An arginine stands out on one helix of this target, a positive charge with a glutamate about one turn away on either side. Beside that helix runs a β-strand, with leucines and other acidic residues close by. The protein is a dTTP/UTP pyrophosphatase from Planctomycetota, possibly a single domain of it, and its partner here is a 75-residue minibinder. Every structure and outcome below is computed rather than measured.

Target: MGSPPRPRIILASRSPRRRQLANEAGWDIEAIPPPEEAEATAPRRQTDESLEAYVLRLARAKAEAVVATGVRGLILACDTLSEVDGRELGQAADRSEARRMLESLSGRRHRVVTGVCLWQHPERPPLLATDESQLEMGPLDNGFLEWYLDSGLWRGKAGACGFQDERLPLRLIAGSPSNVVGLPLELIDRMIVESQGEAPE

Starting binder: MKRKKVKVTVEPIEGYYDPNELTYLVKFITENGRRTTYLVTIPKEEKSFEHEPGDIIVYVYIDDDGNIFHRYEYR

Structure prediction before any mutation:
Amino acid sequence: MGSPPRPRIILASRSPRRRQLANEAGWDIEAIPPPEEAEATAPRRQTDESLEAYVLRLARAKAEAVVATGVRGLILACDTLSEVDGRELGQAADRSEARRMLESLSGRRHRVVTGVCLWQHPERPPLLATDESQLEMGPLDNGFLEWYLDSGLWRGKAGACGFQDERLPLRLIAGSPSNVVGLPLELIDRMIVESQGEAPE
Amino acid sequence: MKRKKVKVTVEPIEGYYDPNELTYLVKFITENGRRTTYLVTIPKEEKSFEHEPGDIIVYVYIDDDGNIFHRYEYR
């Protein structure tokens, strides 16, 4: 018996990159972004909360916000964060902060973790899982840093860098590239199969 | 259908979830070396038993097509 057709997915995301990846993968999607205020009111990460637990909570909150608007169907929400030496990487506010972030990454490994909430609402409870990728940044000399900072390519990116920026000496050590961009296609494919079938006895 | 048990690490978490549920992170590594974590919620028993993290056994199975499923039991 062949695999069932992929169901229509409601993508609870404002991310153009996630929409692009989903379309490129051939998914039948409808993007319904969660309200911005829903993300702004999420509790801050607690001191003893692992990155995995945190991104799962954020991904679930996005799906819940879409459900609260009356949406029914197979809802997919994601949240992606990066971490080096136990410190979460955010977007740099200015050039000076971007430089410090890039220096902290230079010559080191870091990880990218995406939390996924897949929710056949209202028929089933949400499925929640994470995927992880490990990246390594090669050494960044001062000349390269000055050029990259002046280019503005760091703006709007967590850790002041983007995986798809070919000029960075950034390599994938383990895990999937789609997870680094924020939509772990392989994990989500498995979760969809789980959501459509029953566990074997 | 063949099922394989997968070695897992189970970590309880508290805080932001329904107080009538026990919540665990179930961590494992797939055959391709991919680190995966599932969040599993398990209802507390209605008779007001307090369950310790070690009271829950989570089974993870992978079939021949690589699909993952899980179930849990109370000890």

In the starting model, the binder's third strand lies along the target's strand, with backbone hydrogen bonds from binder Thr37 and Leu39 to target Thr130 and Leu128. Each step edits the binder and compares the result with the template, meaning the best design so far.

Does Leu25→Lys/Phe69→Ile make the binding better or worse?

Prediction: worse. Leu25, on the second strand, grazes target Ser50, Ala53 and Leu56, while Phe69, on the sixth, rests against target Pro200. The variant cannot be placed reliably. A charge beside a leucine and the loss of a ring against proline are both plausible costs.

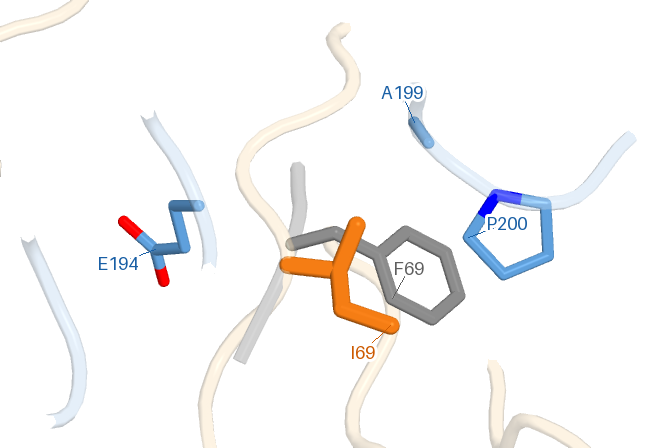
Phe69→Ile on the earlier pose near target Glu194, Ala199 and Pro200, with the old side chain gray, the new one orange and target residues blue. Throughout, dashed lines are the polar contacts of just the one model drawn; the text counts only contacts that most of the models share.

Is binding lower or higher after Asn32→Lys/Leu39→Gln?

Prediction: lower. Asn32 sits in a loop with no lasting target contact, but Leu39 nestles against target Leu56 and Leu128. Polar glutamine is a poor chemical match for those leucines, making it the likelier culprit, though the variant's pose is too uncertain to confirm that.

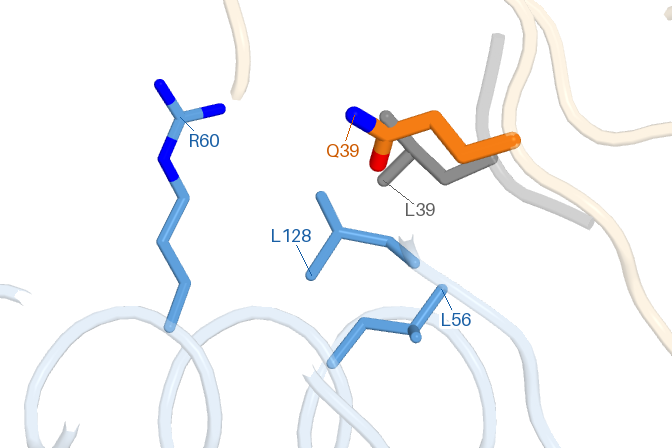
Leu39→Gln with target Leu56, Arg60 and Leu128.

Should Arg34→Glu/Ile68→Phe count as a downgrade?

Prediction: yes, a downgrade. Arg34, on the third strand, lies against target Asp131 and forms a salt bridge with Glu186, so glutamate probably meets repulsion there. Ile68, on the sixth strand, touches target Arg190. No dependable pose emerges to show how its bulkier replacement fits.

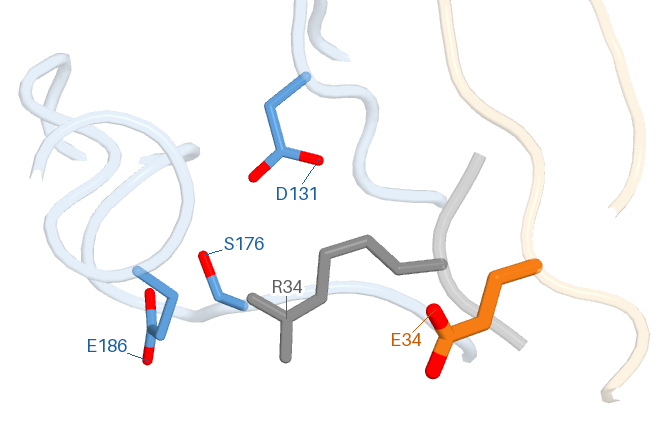
Arg34→Glu on the earlier pose, with target Asp131, Ser176 and Glu186.

Is Leu25→Gln/Tyr38→Thr an improvement over the template?

Prediction: no, a step backward. Tyr38, on the third strand, covers target Ala129 and hydrogen-bonds to Glu194. Threonine keeps a hydroxyl but probably lacks the reach, and position 25 again loses its hydrophobic side chain. The modelled placement is unreliable.

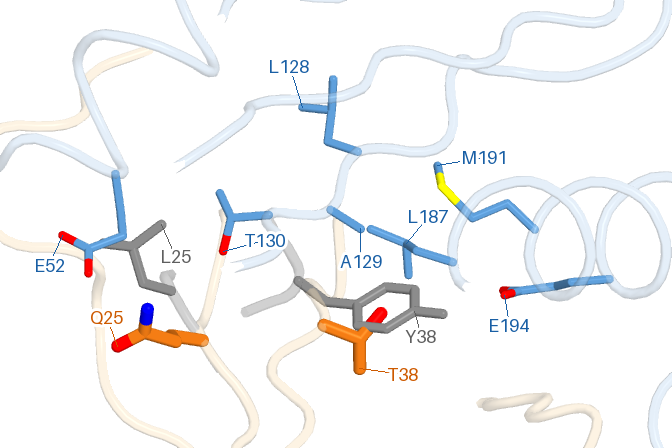
Leu25→Gln/Tyr38→Thr with target residues including Glu52, Ala129 and Glu194.

Is Lys27→Val/Arg34→Gln an upgrade?

Prediction: no, a downgrade. Lys27, on the second strand, only brushes target Glu52, while Arg34 holds the salt bridge to Glu186. Both edits remove a positive charge near an acid, which may explain the loss, but the variant finds no convincing pose.

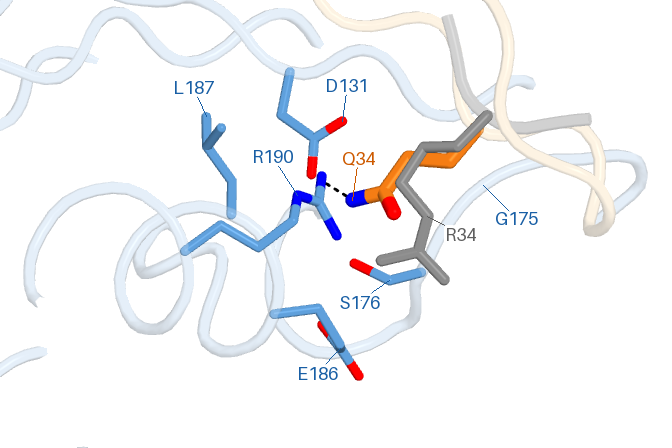
Arg34→Gln with target residues including Asp131, Glu186 and Arg190.

Would Tyr38→Lys/Phe69→Leu bind better or worse than the template?

Prediction: worse. Lysine could in principle pair with target Glu194, but it lacks the flat ring that tyrosine lays over Ala129. Leucine likewise removes the ring beside target Pro200. With the new pose uncertain, neither edit can be singled out.

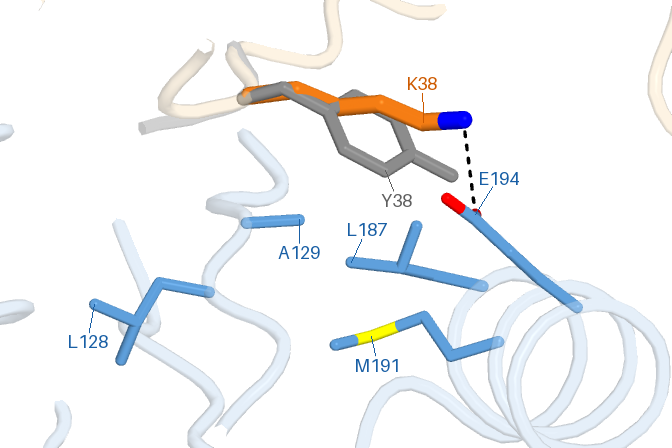
Tyr38→Lys with target Leu128, Ala129, Leu187, Met191 and Glu194.

Does Asn32→Asp/Thr36→Ile leave binding lower or higher?

Prediction: much higher, and this becomes the template. Thr36, on the third strand, only skims target Thr130 and Leu187, whereas isoleucine settles against Asp131 and Leu187. It keeps the β-branched shape that suits a strand while adding hydrophobic surface. Binder Thr37 gains a hydrogen bond to target Thr130, though Arg34 loses its bridge to Glu186. Position 32 has no steady contact either way, so isoleucine is the likelier contributor.

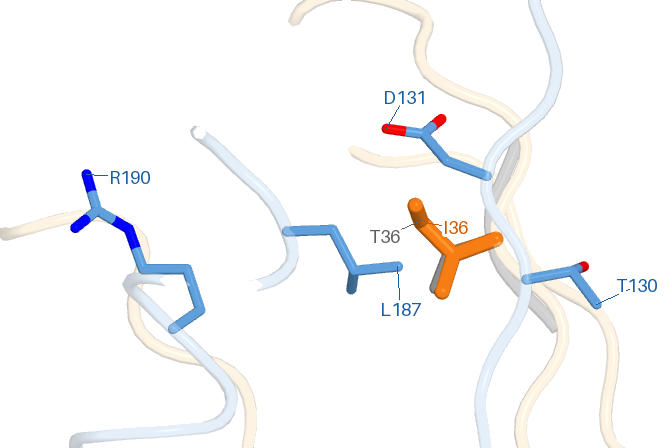
Thr36→Ile with target Thr130, Asp131, Leu187 and Arg190.

Is Lys27→Tyr/Asp65→Asn a downgrade?

Prediction: yes. Position 27 loses its light touch on target Glu52, and loop position 65 loses a backbone hydrogen bond to Arg190. Contacts do form elsewhere, including a salt bridge from Arg34 to target Asp131. But Arg35 lets go of target Glu132 and Ile36 leaves Leu187, and this loosening of the third strand may outweigh the gains.

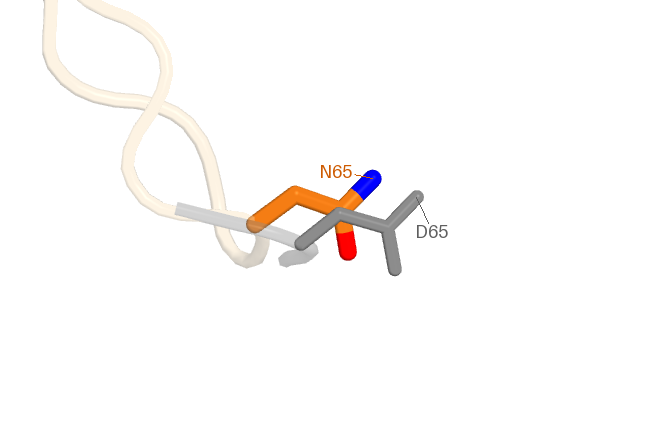
Asp65→Asn, with no target residue close enough to draw.

Does Leu25→Asn/Arg35→Leu improve on the template?

Prediction: no, it is a large step backward. Arg35, on the third strand, lies against target Glu132 and shares a backbone hydrogen bond with it. Leucine offers that acid no complementary charge, while asparagine puts another polar group near target Leu56. Either could matter, and no trustworthy pose remains.

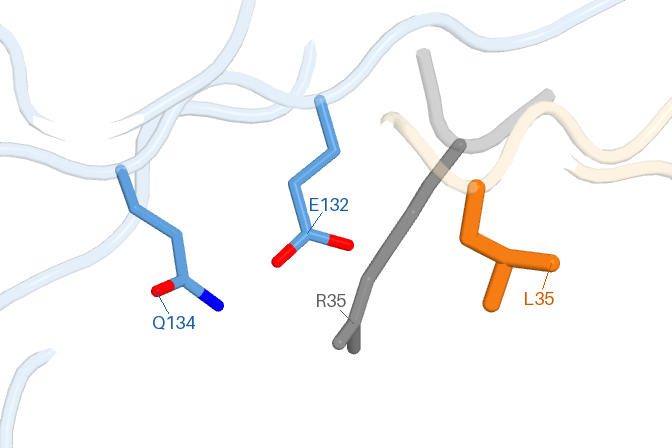
Arg35→Leu with target Glu132 and Gln134.

Would Thr30→Asp/Pro53→Phe be an upgrade?

Prediction: yes, an upgrade, and both edits carry forward. Binder Pro53, on the fourth strand, has no stable contact, but phenylalanine reaches target Arg190. Aromatic rings sit well against arginine, which may account for the gain, since position 30 on the second strand stays out of contact. The pose also shifts: Arg34 bridges to target Asp131, Thr37 loses its contact with target Glu52 and its added hydrogen bond to Thr130, and Asn67 leaves target Val193.

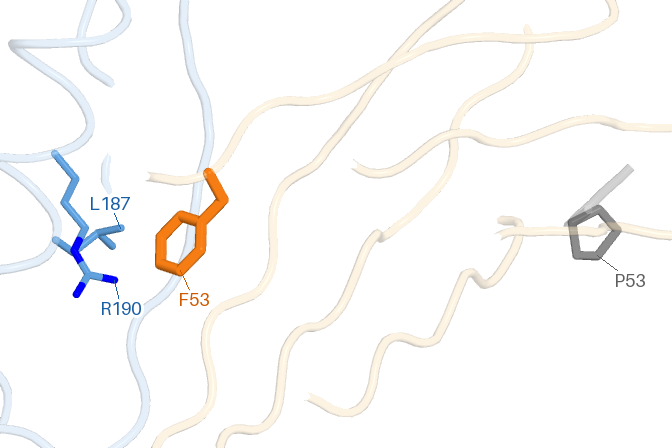
Pro53→Phe with target Leu187 and Arg190, the old binder laid onto the new pose.

Is the Asp32→His/Phe53→Lys variant a better or worse binder?

Prediction: worse. Lysine gives up the ring's contact with target Arg190 and carries the same charge as that residue. Position 32 trades a faint touch on target Ala174 for one on Arg190. In the shifted pose, binder Asp30 and Glu31 form salt bridges with Arg190, but Arg34 loses Asp131. The new charge pairs apparently do not cover the losses.

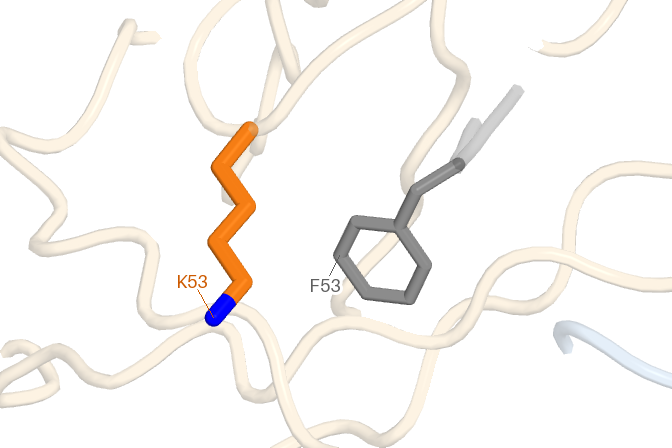
Phe53→Lys, the old binder laid onto the new pose, with no target residue close enough to draw.

Is binding lower or higher with Ile36→Thr/Leu39→Val?

Prediction: much lower. Threonine still touches target Leu187 but loses Asp131. Valine keeps Leu56, Leu128 and the backbone hydrogen bond, and Thr37 even regains its extra bond to target Thr130. Such modest contact changes do not explain the size of the drop, though both smaller side chains presumably bury less hydrophobic surface.

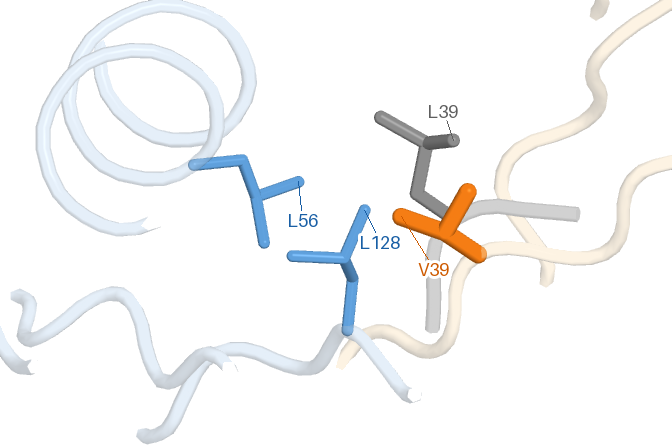
Leu39→Val with target Leu56 and Leu128.

Should we regard Ile29→Glu/Glu73→Arg as a downgrade?

Prediction: no, an upgrade, and it becomes the template. Position 29 is on the second strand and position 73 on the sixth, and neither holds a target contact before or after. The contacts leave this gain unexplained.

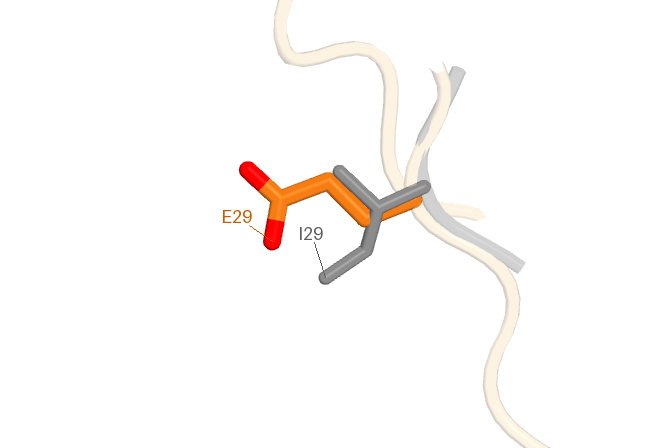
Ile29→Glu, with no target residue close enough to draw.

Is Tyr17→Asp/Glu52→Arg an improvement?

Prediction: no, it is on par, so the template stays. Binder Glu52, on the fourth strand, grazes target Glu194, and the arginine replacing it forms a salt bridge with target Glu198. Loop position 17 remains out of contact. Exposed salt bridges often add little, because water already satisfies both charges, and that may apply here.

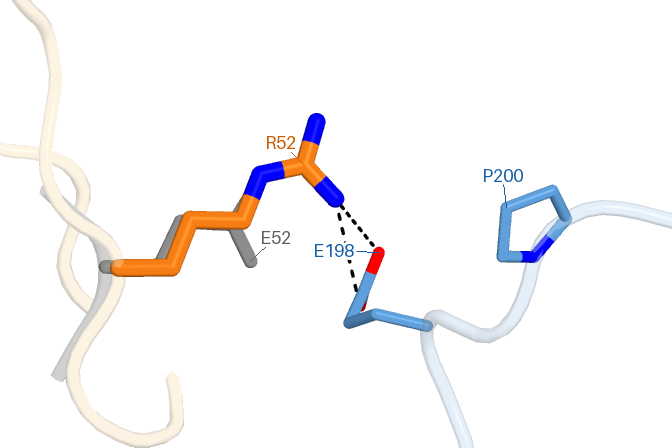
Binder Glu52→Arg with target Glu198 and Pro200.

Does Ile13→Lys/Tyr38→His amount to an upgrade?

Prediction: no, a downgrade. Loop position 13 just brushes target Ala53 with either side chain. Histidine keeps the contact with target Ala129 but loses both the packing and the hydrogen bond that tyrosine makes with Glu194. A ring alone seems insufficient without tyrosine's reach.

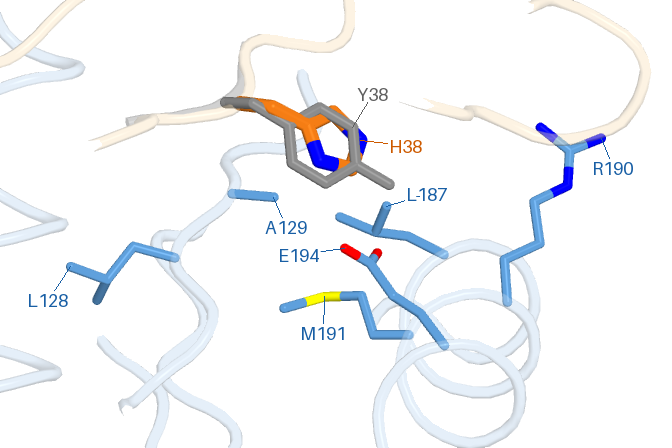
Tyr38→His with target residues including Ala129, Leu187 and Glu194.

Does Arg35→Trp/Leu39→Thr bind better or worse?

Prediction: far worse. In this template Arg35 adds a salt bridge to its other contacts with target Glu132, something tryptophan cannot do. Threonine is smaller and more polar than the leucine facing target Leu56 and Leu128. The variant has no reliable pose, perhaps because both ends of the paired stretch are weakened together.

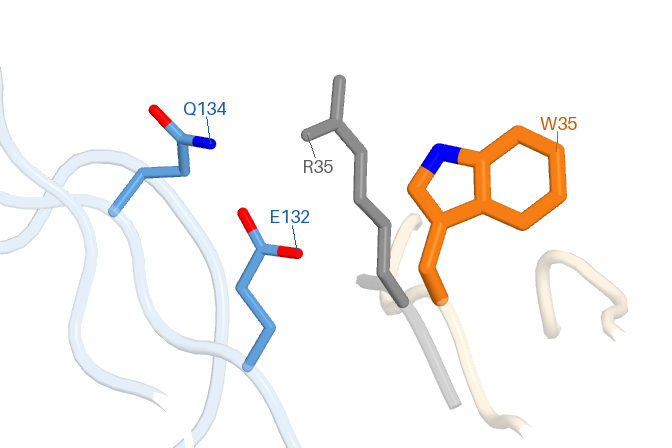
Arg35→Trp with target Glu132 and Gln134.

Is binding lower or higher after Thr37→Met/Leu39→Val?

Prediction: lower. Methionine keeps the backbone hydrogen bond to target Thr130 and reaches target Glu52, while Tyr38 picks up Leu187. Valine stays paired with target Leu128 but no longer touches Leu56. Both variants containing Val39 fall behind, which suggests that leucine's extra length matters, although valine is never tested alone.

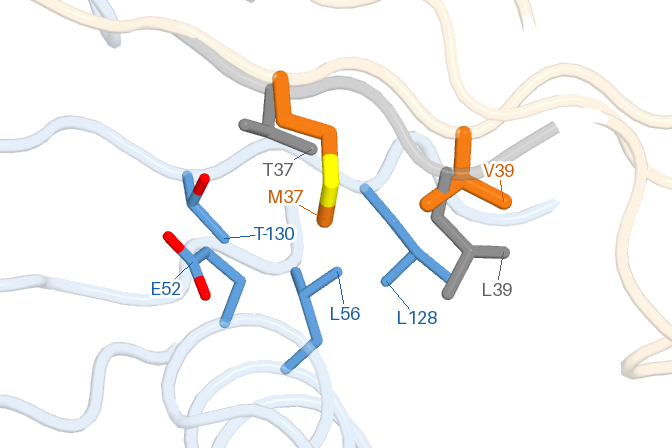
Thr37→Met/Leu39→Val with target Glu52, Leu56, Leu128 and Thr130.

The best design overall combines Asn32→Asp/Thr36→Ile, Thr30→Asp/Pro53→Phe and Ile29→Glu/Glu73→Arg. It is predicted to bind far better than the starting design, and its interface is modelled with confidence.

Final binder: MKRKKVKVTVEPIEGYYDPNELTYLVKFEDEDGRRITYLVTIPKEEKSFEHEFGDIIVYVYIDDDGNIFHRYRYR

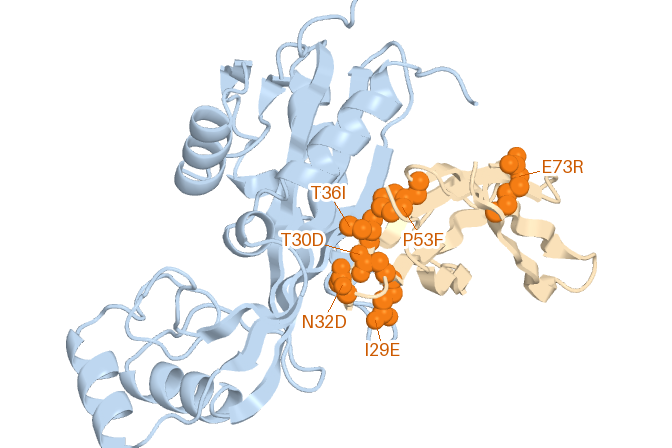
The final complex, with the target pale blue, the binder pale orange and side chains that differ from the start as orange spheres.

So what does this target want? The predictions favor a binder strand paired with the target's own, through backbone hydrogen bonds from positions 35, 37 and 39 to target Glu132, Thr130 and Leu128. Along that strand they favor arginines at 34 and 35 for target Asp131 and Glu132, a hydrophobic isoleucine at 36 against Asp131 and Leu187, tyrosine at 38 to span Ala129 and Glu194, and leucine at 39 for Leu56 and Leu128. Off the strand, they favor an aromatic ring at binder position 53 against target Arg190, and binder Tyr16 keeps its contact with target Arg57.

The predictions argue against removing the positive charges at 34 and 35, shortening the side chain at 38, using smaller or polar residues at 36 and 39, or putting polar ones at 25. Nor do they reliably reward extra salt bridges. Since every edit comes paired with another, these preferences for individual positions remain inferences.